Student: An arginine on this glutathione transferase meets the binder through both a salt bridge and backbone hydrogen bonds. What surrounds it?

The target is: MITLHHLNQSRSKRIIWLLEELGVDYNIQAYQRDTKTHLAPPELKAIHPLGKSPVIEEDGDVLAESGAITETLIERFAPDKLAPPRDSQDYATYRHWLHFAESSAMVPTLLTIFLSMEPNETQFLSGYAATEMEKVMGYLNQVLDGKTYLVGDKLTGADIMMSFIPELLANLGELSKYPNLARYHQHLSSLPGNQKAAALEAEYDA

The starting minibinder, 72 residues long, is: SMVDPGQSPWVRAILRFLDRLIENPDLTEEEAAKKYDYFFGMVLDDLDTERASEAFLRLREEFLRLFRERHS

Structure prediction before any mutation:
Amino acid sequence: MITLHHLNQSRSKRIIWLLEELGVDYNIQAYQRDTKTHLAPPELKAIHPLGKSPVIEEDGDVLAESGAITETLIERFAPDKLAPPRDSQDYATYRHWLHFAESSAMVPTLLTIFLSMEPNETQFLSGYAATEMEKVMGYLNQVLDGKTYLVGDKLTGADIMMSFIPELLANLGELSKYPNLARYHQHLSSLPGNQKAAALEAEYDA
Amino acid sequence: SMVDPGQSPWVRAILRFLDRLIENPDLTEEEAAKKYDYFFGMVLDDLDTERASEAFLRLREEFLRLFRERHS
């Protein structure tokens, strides 16, 4: 049985959504941040040396990295449902978006978040992060023109991984500037598996 | 106000989100702190160094101080 090691109130909730879409039996081991420091708990280092989330475990075998977890579980349990055909041109596009979500999209996002916490003025990083944010969000909005999903005409692991980005923009009040992303976010939010995952996250947020 | 005119547009967007929480008369301090923690927790995922924890807590305390001033 697969155990998901999940840090509450984190992007690892996307793996809960994945597991619900796969329809497999799984267990969630939930972890809470320290109440004083907000550090992730040291127990996560016993699972993986970097102490990060998400991590899946099955029979002592451990796999980290949300993109790797997503691709691995889809190949194992739902290669025809949550991915395009392996020998199709869409498969490369699917892998592109799987990686893009945690690389090109998250790098400028993380820089921007750190800059919001930085007490000292920066010149290079502030401009770089702002430029990259505009490029990434504009590009995503453009590629979603006329599309329901990132890859082909069905939900894939790429959408599950990307789902954080329009959610972030909605929280910031910036989503209306990107109408295709706004429609995409609304559609993903309507999906039953995603709604079930949000309910499960709320349960473990106790 | 959390926003400084010299900040980049996207940094200002993050700090305007915090200002909207400060200006919301229907939130308690506990609810505002939970919204701060959820937003930054989701983006940062796992804070795993003392330096990152210090940065997170410093901004959080500034936010909550301004929240209390507004609601006093």
């Amino acid at each position: 049985m697969i155990t998901l090691h999940h840090l509450n109130q984190s992007r690892s909730k996307r793996i809960i959504w994945l597991l619900e879409e796969l329809g497999v039996d799984y267990n969630i081991q939930a972890y809470q941040r320290d109440t004083k420091t907000h550090l992730a708990p040291p127990e996560l280092k016993a699972i993986h040396p970097l102490g990060k989330s998400p991590v899946i475990e099955e029979d002592g075998d451990v796999l980290a990295e949300s993109g790797a977890i997503t691709e691995t579980l889809i190949e194992r349990f739902a290669p025809d449902k949550l991915a395009p055909p392996r020998d199709s041109q869409d498969y490369a596009t699917y892998r592109h978006w799987l990686h893009f979500a945690e690389s090109s999209a998250m790098v400028p996002t993380l820089l921007t978040i750190f800059l919001s916490m930085e007490p000292n003025e920066t010149q290079f990083l502030s401009g770089y992060a702002a430029t990259e944010m505009e490029k990434v969000m504009g590009y995503l909005n453009q590629v979603l023109d006329g599309k329901t999903y990132l890859v082909g005409d069905k939900l894939t692991g790429a959408d599950i991984m990307m789902s954080f980005i329009p959610e972030l923009l909605a929280n910031l009040g910036e989503l209306s500037k990107y109408p295709n992303l706004a429609r995409y976010h609304q559609h993903l939010s309507s999906l039953p598996g995603n709604q079930k995952a949000a309910a499960l996250e709320a349960e473990y947020d106790a | 106000s959390m926003v400084d005119p010299g900040q980049s547009p996207w940094v200002r967007a993050i700090l305007r989100f915090l200002d909207r929480l400060i200006e919301n008369p229907d939130l308690t301090e506990e609810e505002a702190a939970k919204k701060y923690d959820y937003f930054f927790g989701m983006v940062l995922d796992d804070l795993d160094t003392e330096r990152a924890s210090e940065a997170f807590l410093r901004l959080r305390e500034e936010f909550l101080r301004l929240f209390r001033e507004r609601h006093s």

Tutor: All structures and binding outcomes here are computed, not measured. That arginine is target R11, and its charged partner is binder D45, in the loop after helix 2. Helix 2 covers a hydrophobic surface including target I113 and F164, helix 1 lies along target L172, and helix 3 reaches target M117. We compare each mutant with the parent, the best design so far.

Student: If we introduce F17→Y in the binder, should we expect an improvement?

Tutor: No, expect no meaningful change, so the parent stays. On helix 1, phenylalanine only grazes target N171 and L172. Tyrosine rests more closely against N171, with no evident benefit.

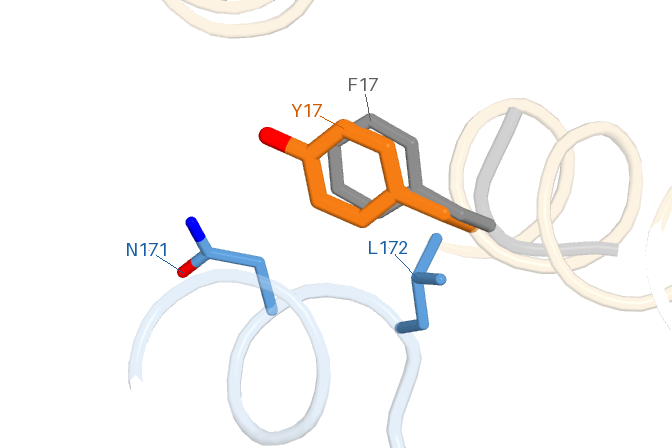
F17→Y, with the old side chain gray, the new one orange, and target N171 and L172 blue. In every panel, a dashed line is a polar contact in that particular model; the discussion ignores those that don't recur across predictions.

Student: Claim: I14→V makes a better binder than the parent. Agree or disagree?

Tutor: Agree, it is predicted to bind better and becomes the parent. Valine keeps this helix 1 position against target I113, S116 and L172, while giving up T112. The smaller branched side chain may fit more comfortably, though the contacts alone don't explain the gain.

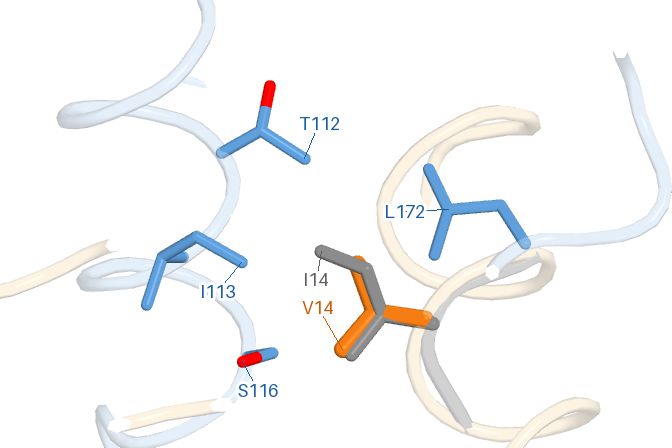
I14→V beside target T112, I113, S116 and L172.

Student: Suppose someone swaps in F17→R. Is that an upgrade?

Tutor: No, more of a wash in the predictions, and it isn't kept. Arginine replaces the ring's glancing contacts with a hydrogen bond to the backbone of target N171. Restraining such a flexible side chain may cost what the bond earns.

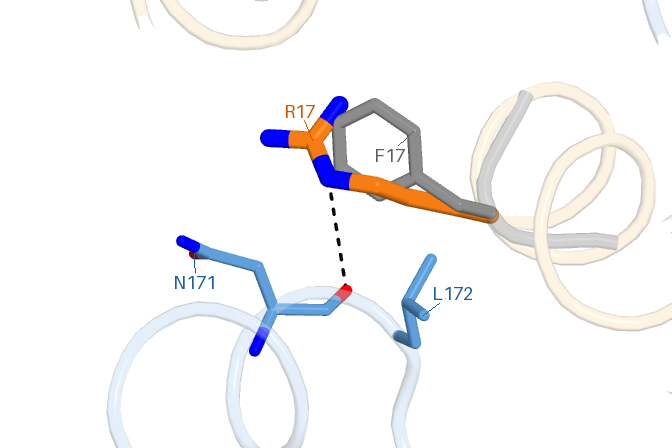
F17→R near target N171 and L172.

Student: Should we expect A55→G to help?

Tutor: No, expect much the same binding, and alanine stays. Its methyl group on helix 3 leans on target M117, which glycine hardly reaches. Meanwhile binder F17 settles against target L172, possibly offsetting a small loss.

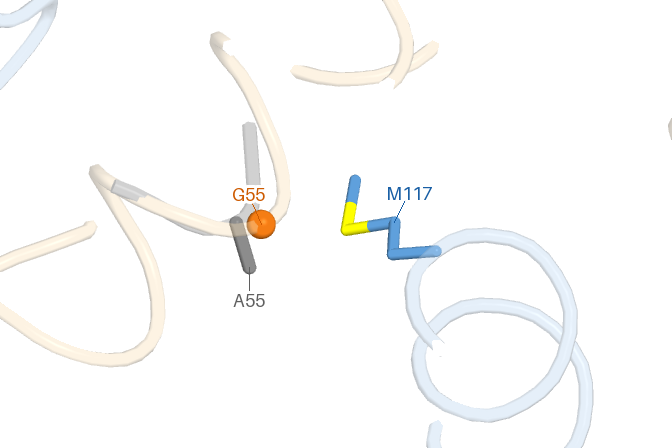
A55→G next to target M117.

Student: My claim is that R20→G with L57→I beats the parent. Do you agree?

Tutor: I disagree; predicted binding is worse, and both are dropped. On helix 1, R20 hydrogen-bonds to the backbone of target N171 and L172, whereas glycine makes no lasting contact. On helix 3, L57 rests on target T37, while isoleucine only skims K36 and T37. Either loss could be responsible.

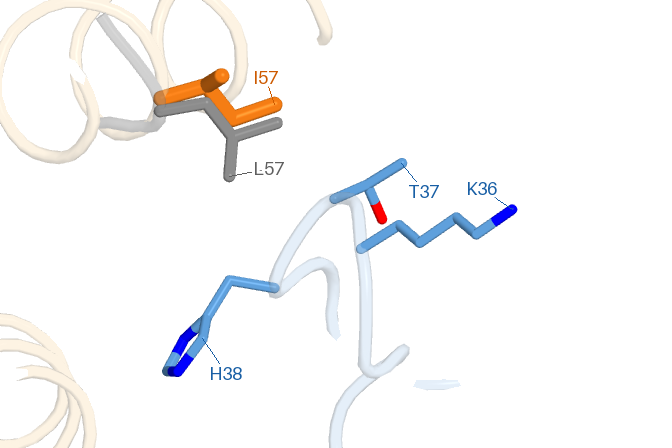
L57→I with target K36, T37 and H38.

Student: Would N24→D be an upgrade?

Tutor: No, it is modelled as a wash, so the parent stands. Neither residue at this loop position holds any contact with the target, so the added charge has no partner there. Binder L15 comes against target S116 without shifting the outcome.

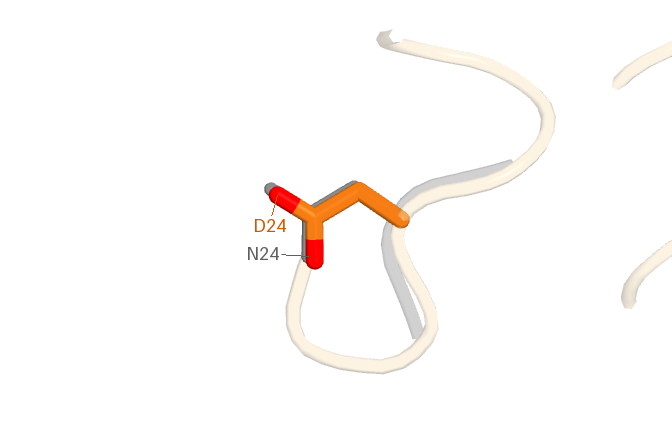
N24→D, with no target residue near enough to draw.

Student: If we introduce F17→D and D46→G together, should the binder improve?

Tutor: No, expect a decline, and neither is kept. Glycine loses the loop's salt bridge to target K52 and merely brushes target L7, R33 and A40. Aspartate at 17 scarcely meets target N171. Binder R20 also loses its bond to N171, and binder D45 its packing against target R11. The missing salt bridge is a plausible cause, but this mutant doesn't isolate it.

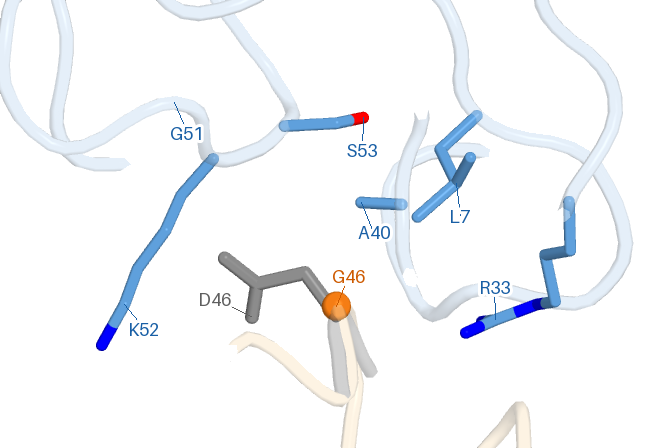
D46→G among target L7, R33, A40, K52 and S53.

Student: Claim: the L44→M mutant outdoes the parent. Agree?

Tutor: Disagree; they are computed to be about equal, and leucine stays. At the end of helix 2, either side chain nestles against target I113, F114 and M117. Similar in size and both hydrophobic, they seem to do the same job.

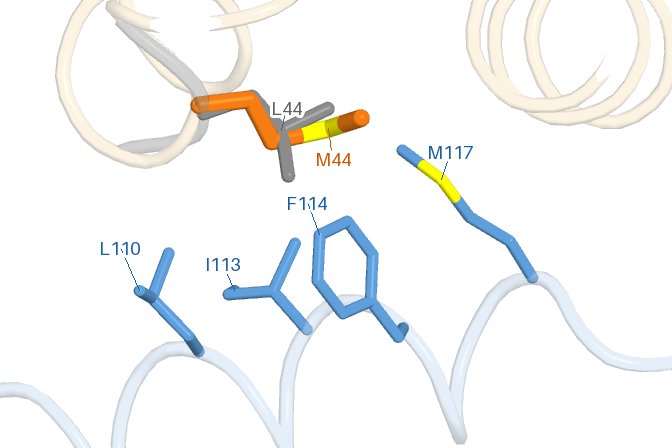
L44→M facing target L110, I113, F114 and M117.

Student: Suppose we make A52→V. Is that a step up?

Tutor: Yes, a predicted upgrade, and this is the new parent. Alanine on helix 3 has no stable contact with the target, but valine reaches target F114. Its extra methyl groups probably cover aromatic surface that otherwise faces water.

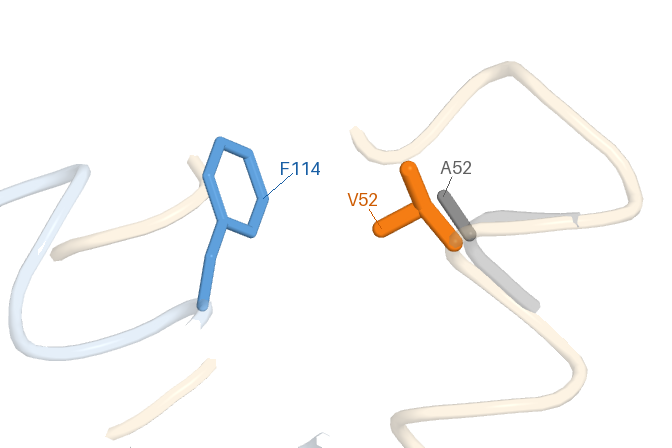
A52→V beside target F114.

Student: Should we expect a gain from L47→Q plus F56→S?

Tutor: No, expect little change, so neither carries forward. Loop residue 47 leaves target H38 and the A40 backbone for target L110, while binder D48 takes up target L39 and a bond to A40. On helix 3, serine loses the ring's contact with target H38, and binder L59 eases off target M117. The rearranged loop may compensate for those losses.

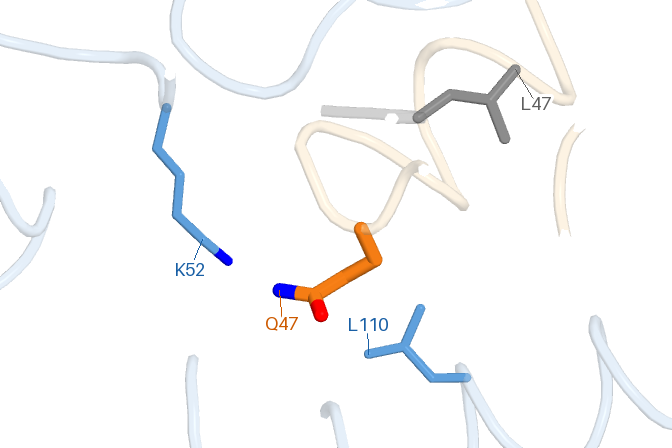
L47→Q near target K52 and L110, with the old binder laid onto the new pose.

Student: Claim: F17→S with D48→M improves on the parent. Agree or disagree?

Tutor: Agree, it is predicted to bind better, and both swaps enter the parent. In the loop, aspartate only skirts target L39, L50 and K52, whereas methionine lies against target H38 and L39. Binder D46 gains a hydrogen bond to the backbone of target S53, and binder L47 meets target L110. Serine at 17 remains as peripheral as phenylalanine. Better hydrophobic packing in the loop is a reasonable inference, but the swaps come together, so neither gets sole credit.

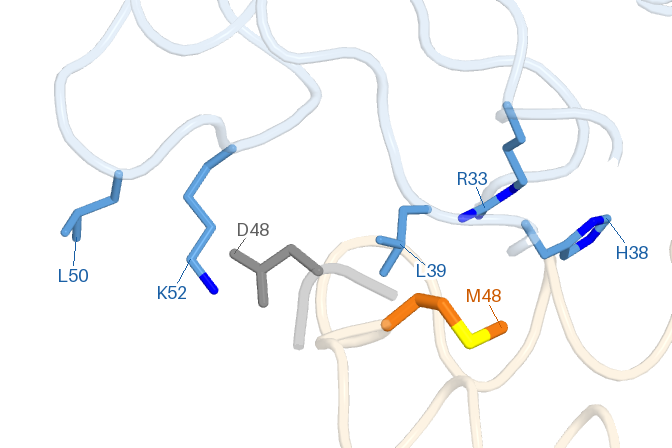
D48→M among target R33, H38, L39, L50 and K52.

Student: Would swapping in Y38→K be an upgrade?

Tutor: No, the prediction is a wash, and tyrosine stays. Lysine on helix 2 still touches target Q9 but loses the hydrogen bonds to target K13 and E201. Binder M42 also loses packing with target R11 and K13. The contacts don't explain why this costs so little.

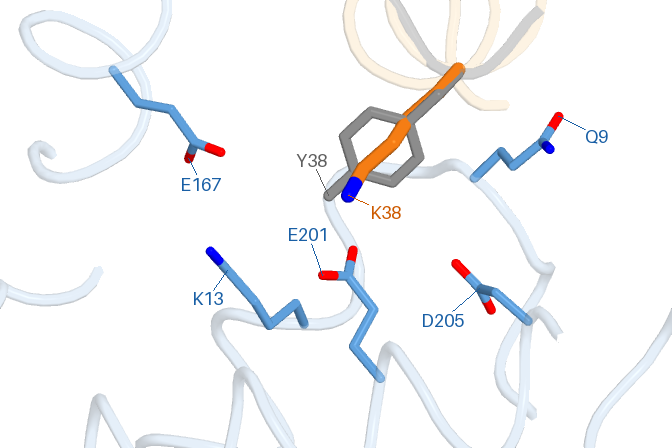
Y38→K with target Q9, K13, E167, E201 and D205.

Student: If we introduce M48→F, should binding improve?

Tutor: No, expect no real difference, so methionine remains. Phenylalanine keeps target H38 and L39 and adds R33. Apparently either hydrophobic side chain covers this patch adequately.

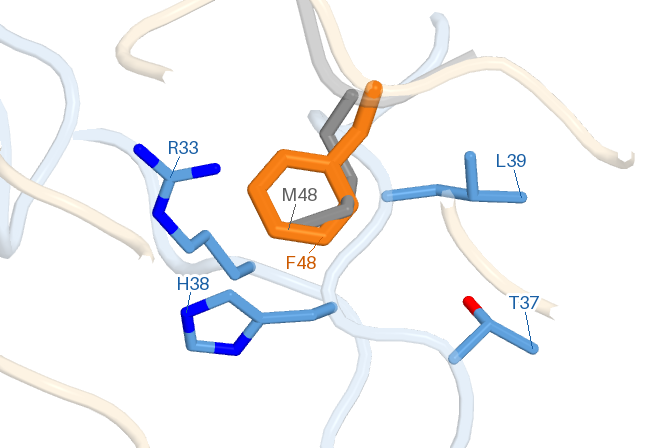
M48→F near target R33, T37, H38 and L39.

Student: I propose that R20→P is better than the parent. Agree?

Tutor: Disagree; it is modelled to bind worse and is discarded. Arginine's hydrogen bond to the backbone of target L172 disappears, with nothing in its place. Proline also lacks the amide hydrogen a helix uses, so it may distort helix 1. Glycine is a poor helix former too, so neither mutant here separates the lost bond from helix damage.

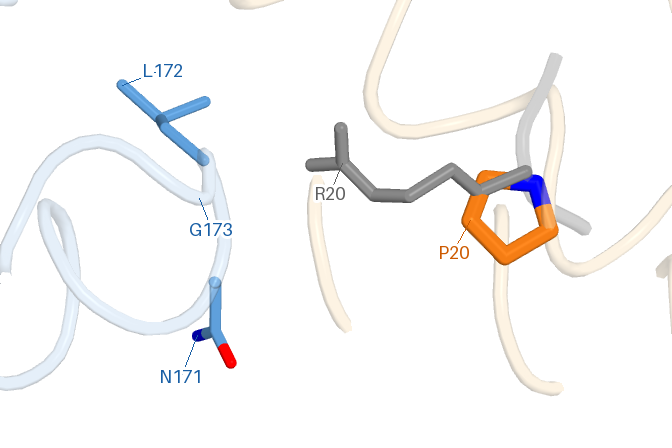
R20→P beside target N171, L172 and G173.

Student: Suppose someone combines R16→P and D45→N. An upgrade?

Tutor: No, a large predicted downgrade, and the parent stands. Proline removes the salt bridge to target E174. Asparagine keeps the hydrogen bonds to target R11 and R33 and adds one to target S53, but it has no charge to pair with R11. Helix 1 contacts also shift: binder W10 loses its bond to target E134 and meets T112, binder V14 leaves target I113, and binder S8 reaches target S126. Lost charge pairing and a disturbed helix may both contribute.

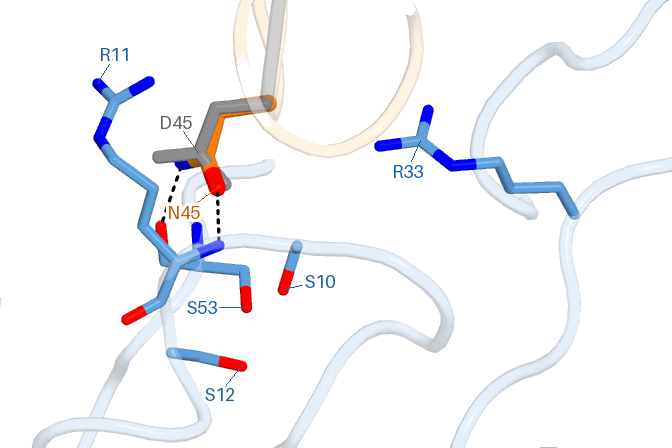
D45→N among target S10, R11, S12, R33 and S53.

Student: Should we expect improvement from S8→T?

Tutor: No, expect about the same, and serine stays. In the loop before helix 1, threonine firms up faint contacts with target S126 and A130. However, binder W10 loses A130, so this may be an even trade.

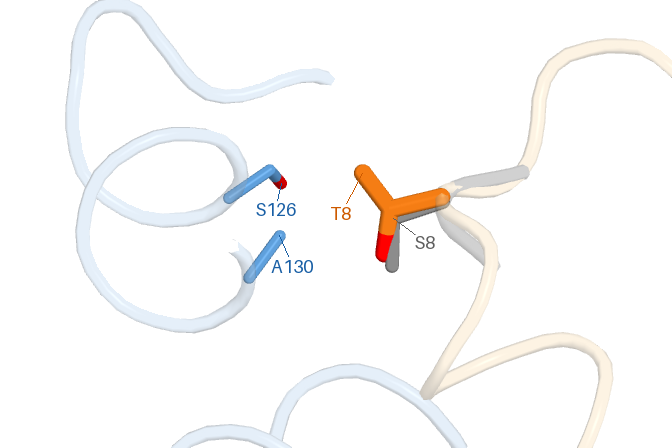
S8→T next to target S126 and A130.

Student: Claim: F56→L with L59→Y makes a better binder. Agree or disagree?

Tutor: Disagree; computed binding is worse, and neither is kept. On helix 3, residue 56 moves from target H38 to M117, while tyrosine presses on target S116 and M117 and bonds to the S116 backbone. Binder D37 gains a bond to target H38. But binder L44 loses target M117, and binder M42 and D46 lose bonds to the backbone of target Q9 and S53, respectively. Crowding around M117 may unseat helix 2 and its loop.

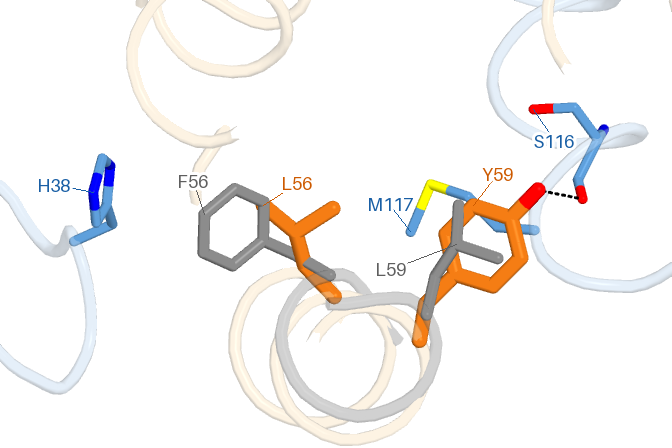
F56→L and L59→Y with target H38, S116 and M117.

Student: Would F40→L together with L44→F be an upgrade?

Tutor: No, a predicted downgrade, so both are dropped. Both helix 2 positions lose target M117. Residue 44 also exchanges target I113 for L110, keeping F114 and bonding through its backbone to target R33. Binder F39 pulls away from target I113 and L168, and binder M42 loses packing with target R11. The side chains remain hydrophobic, which suggests that shape matters here.

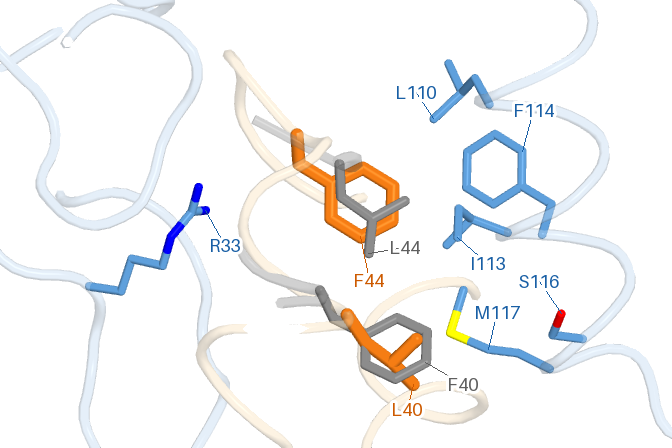
F40→L and L44→F facing target R33, L110, I113, F114 and M117.

Student: Which design ranks best overall?

Tutor: The one carrying I14→V, F17→S, D48→M and A52→V. It is predicted to bind far better than the start, with a confidently modelled interface.

Its sequence is: SMVDPGQSPWVRAVLRSLDRLIENPDLTEEEAAKKYDYFFGMVLDDLMTERVSEAFLRLREEFLRLFRERHS

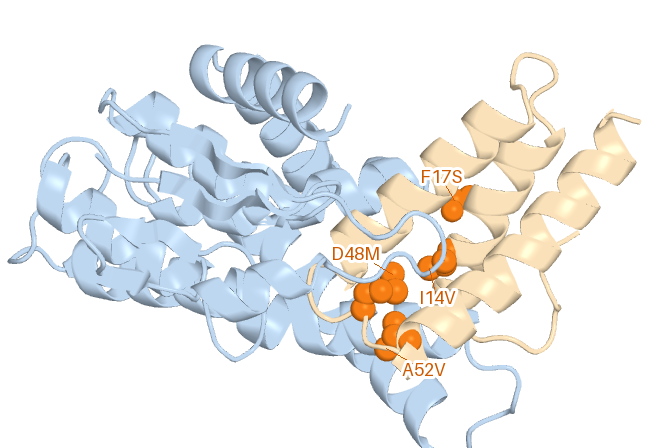
The whole final complex, with the target pale blue, the binder pale orange, and side chains that differ from the start as orange spheres.

Student: So what does this target want from a binder?

Tutor: The predictions favor a closely fitted hydrophobic core. Binder F39, F40, M42, V43 and L44 cover the surface around target I113, M117 and F164, and binder W10 lies against target M133 and L169. Valine suits binder positions 14 and 52, and methionine or phenylalanine suits 48, against target H38 and L39.

Around that core, they favor keeping aspartates at binder 45 and 46 for target R11 and K52, and arginines at binder 16 and 20 for target E174 and the L172 backbone, though most of that evidence comes from paired swaps. Binder positions 8, 17, 24, 38 and 55 tolerate the single swaps considered. The predictions argue against proline in helix 1, stripping those charged side chains, and redistributing bulk around target M117 at the expense of helix 2's fit.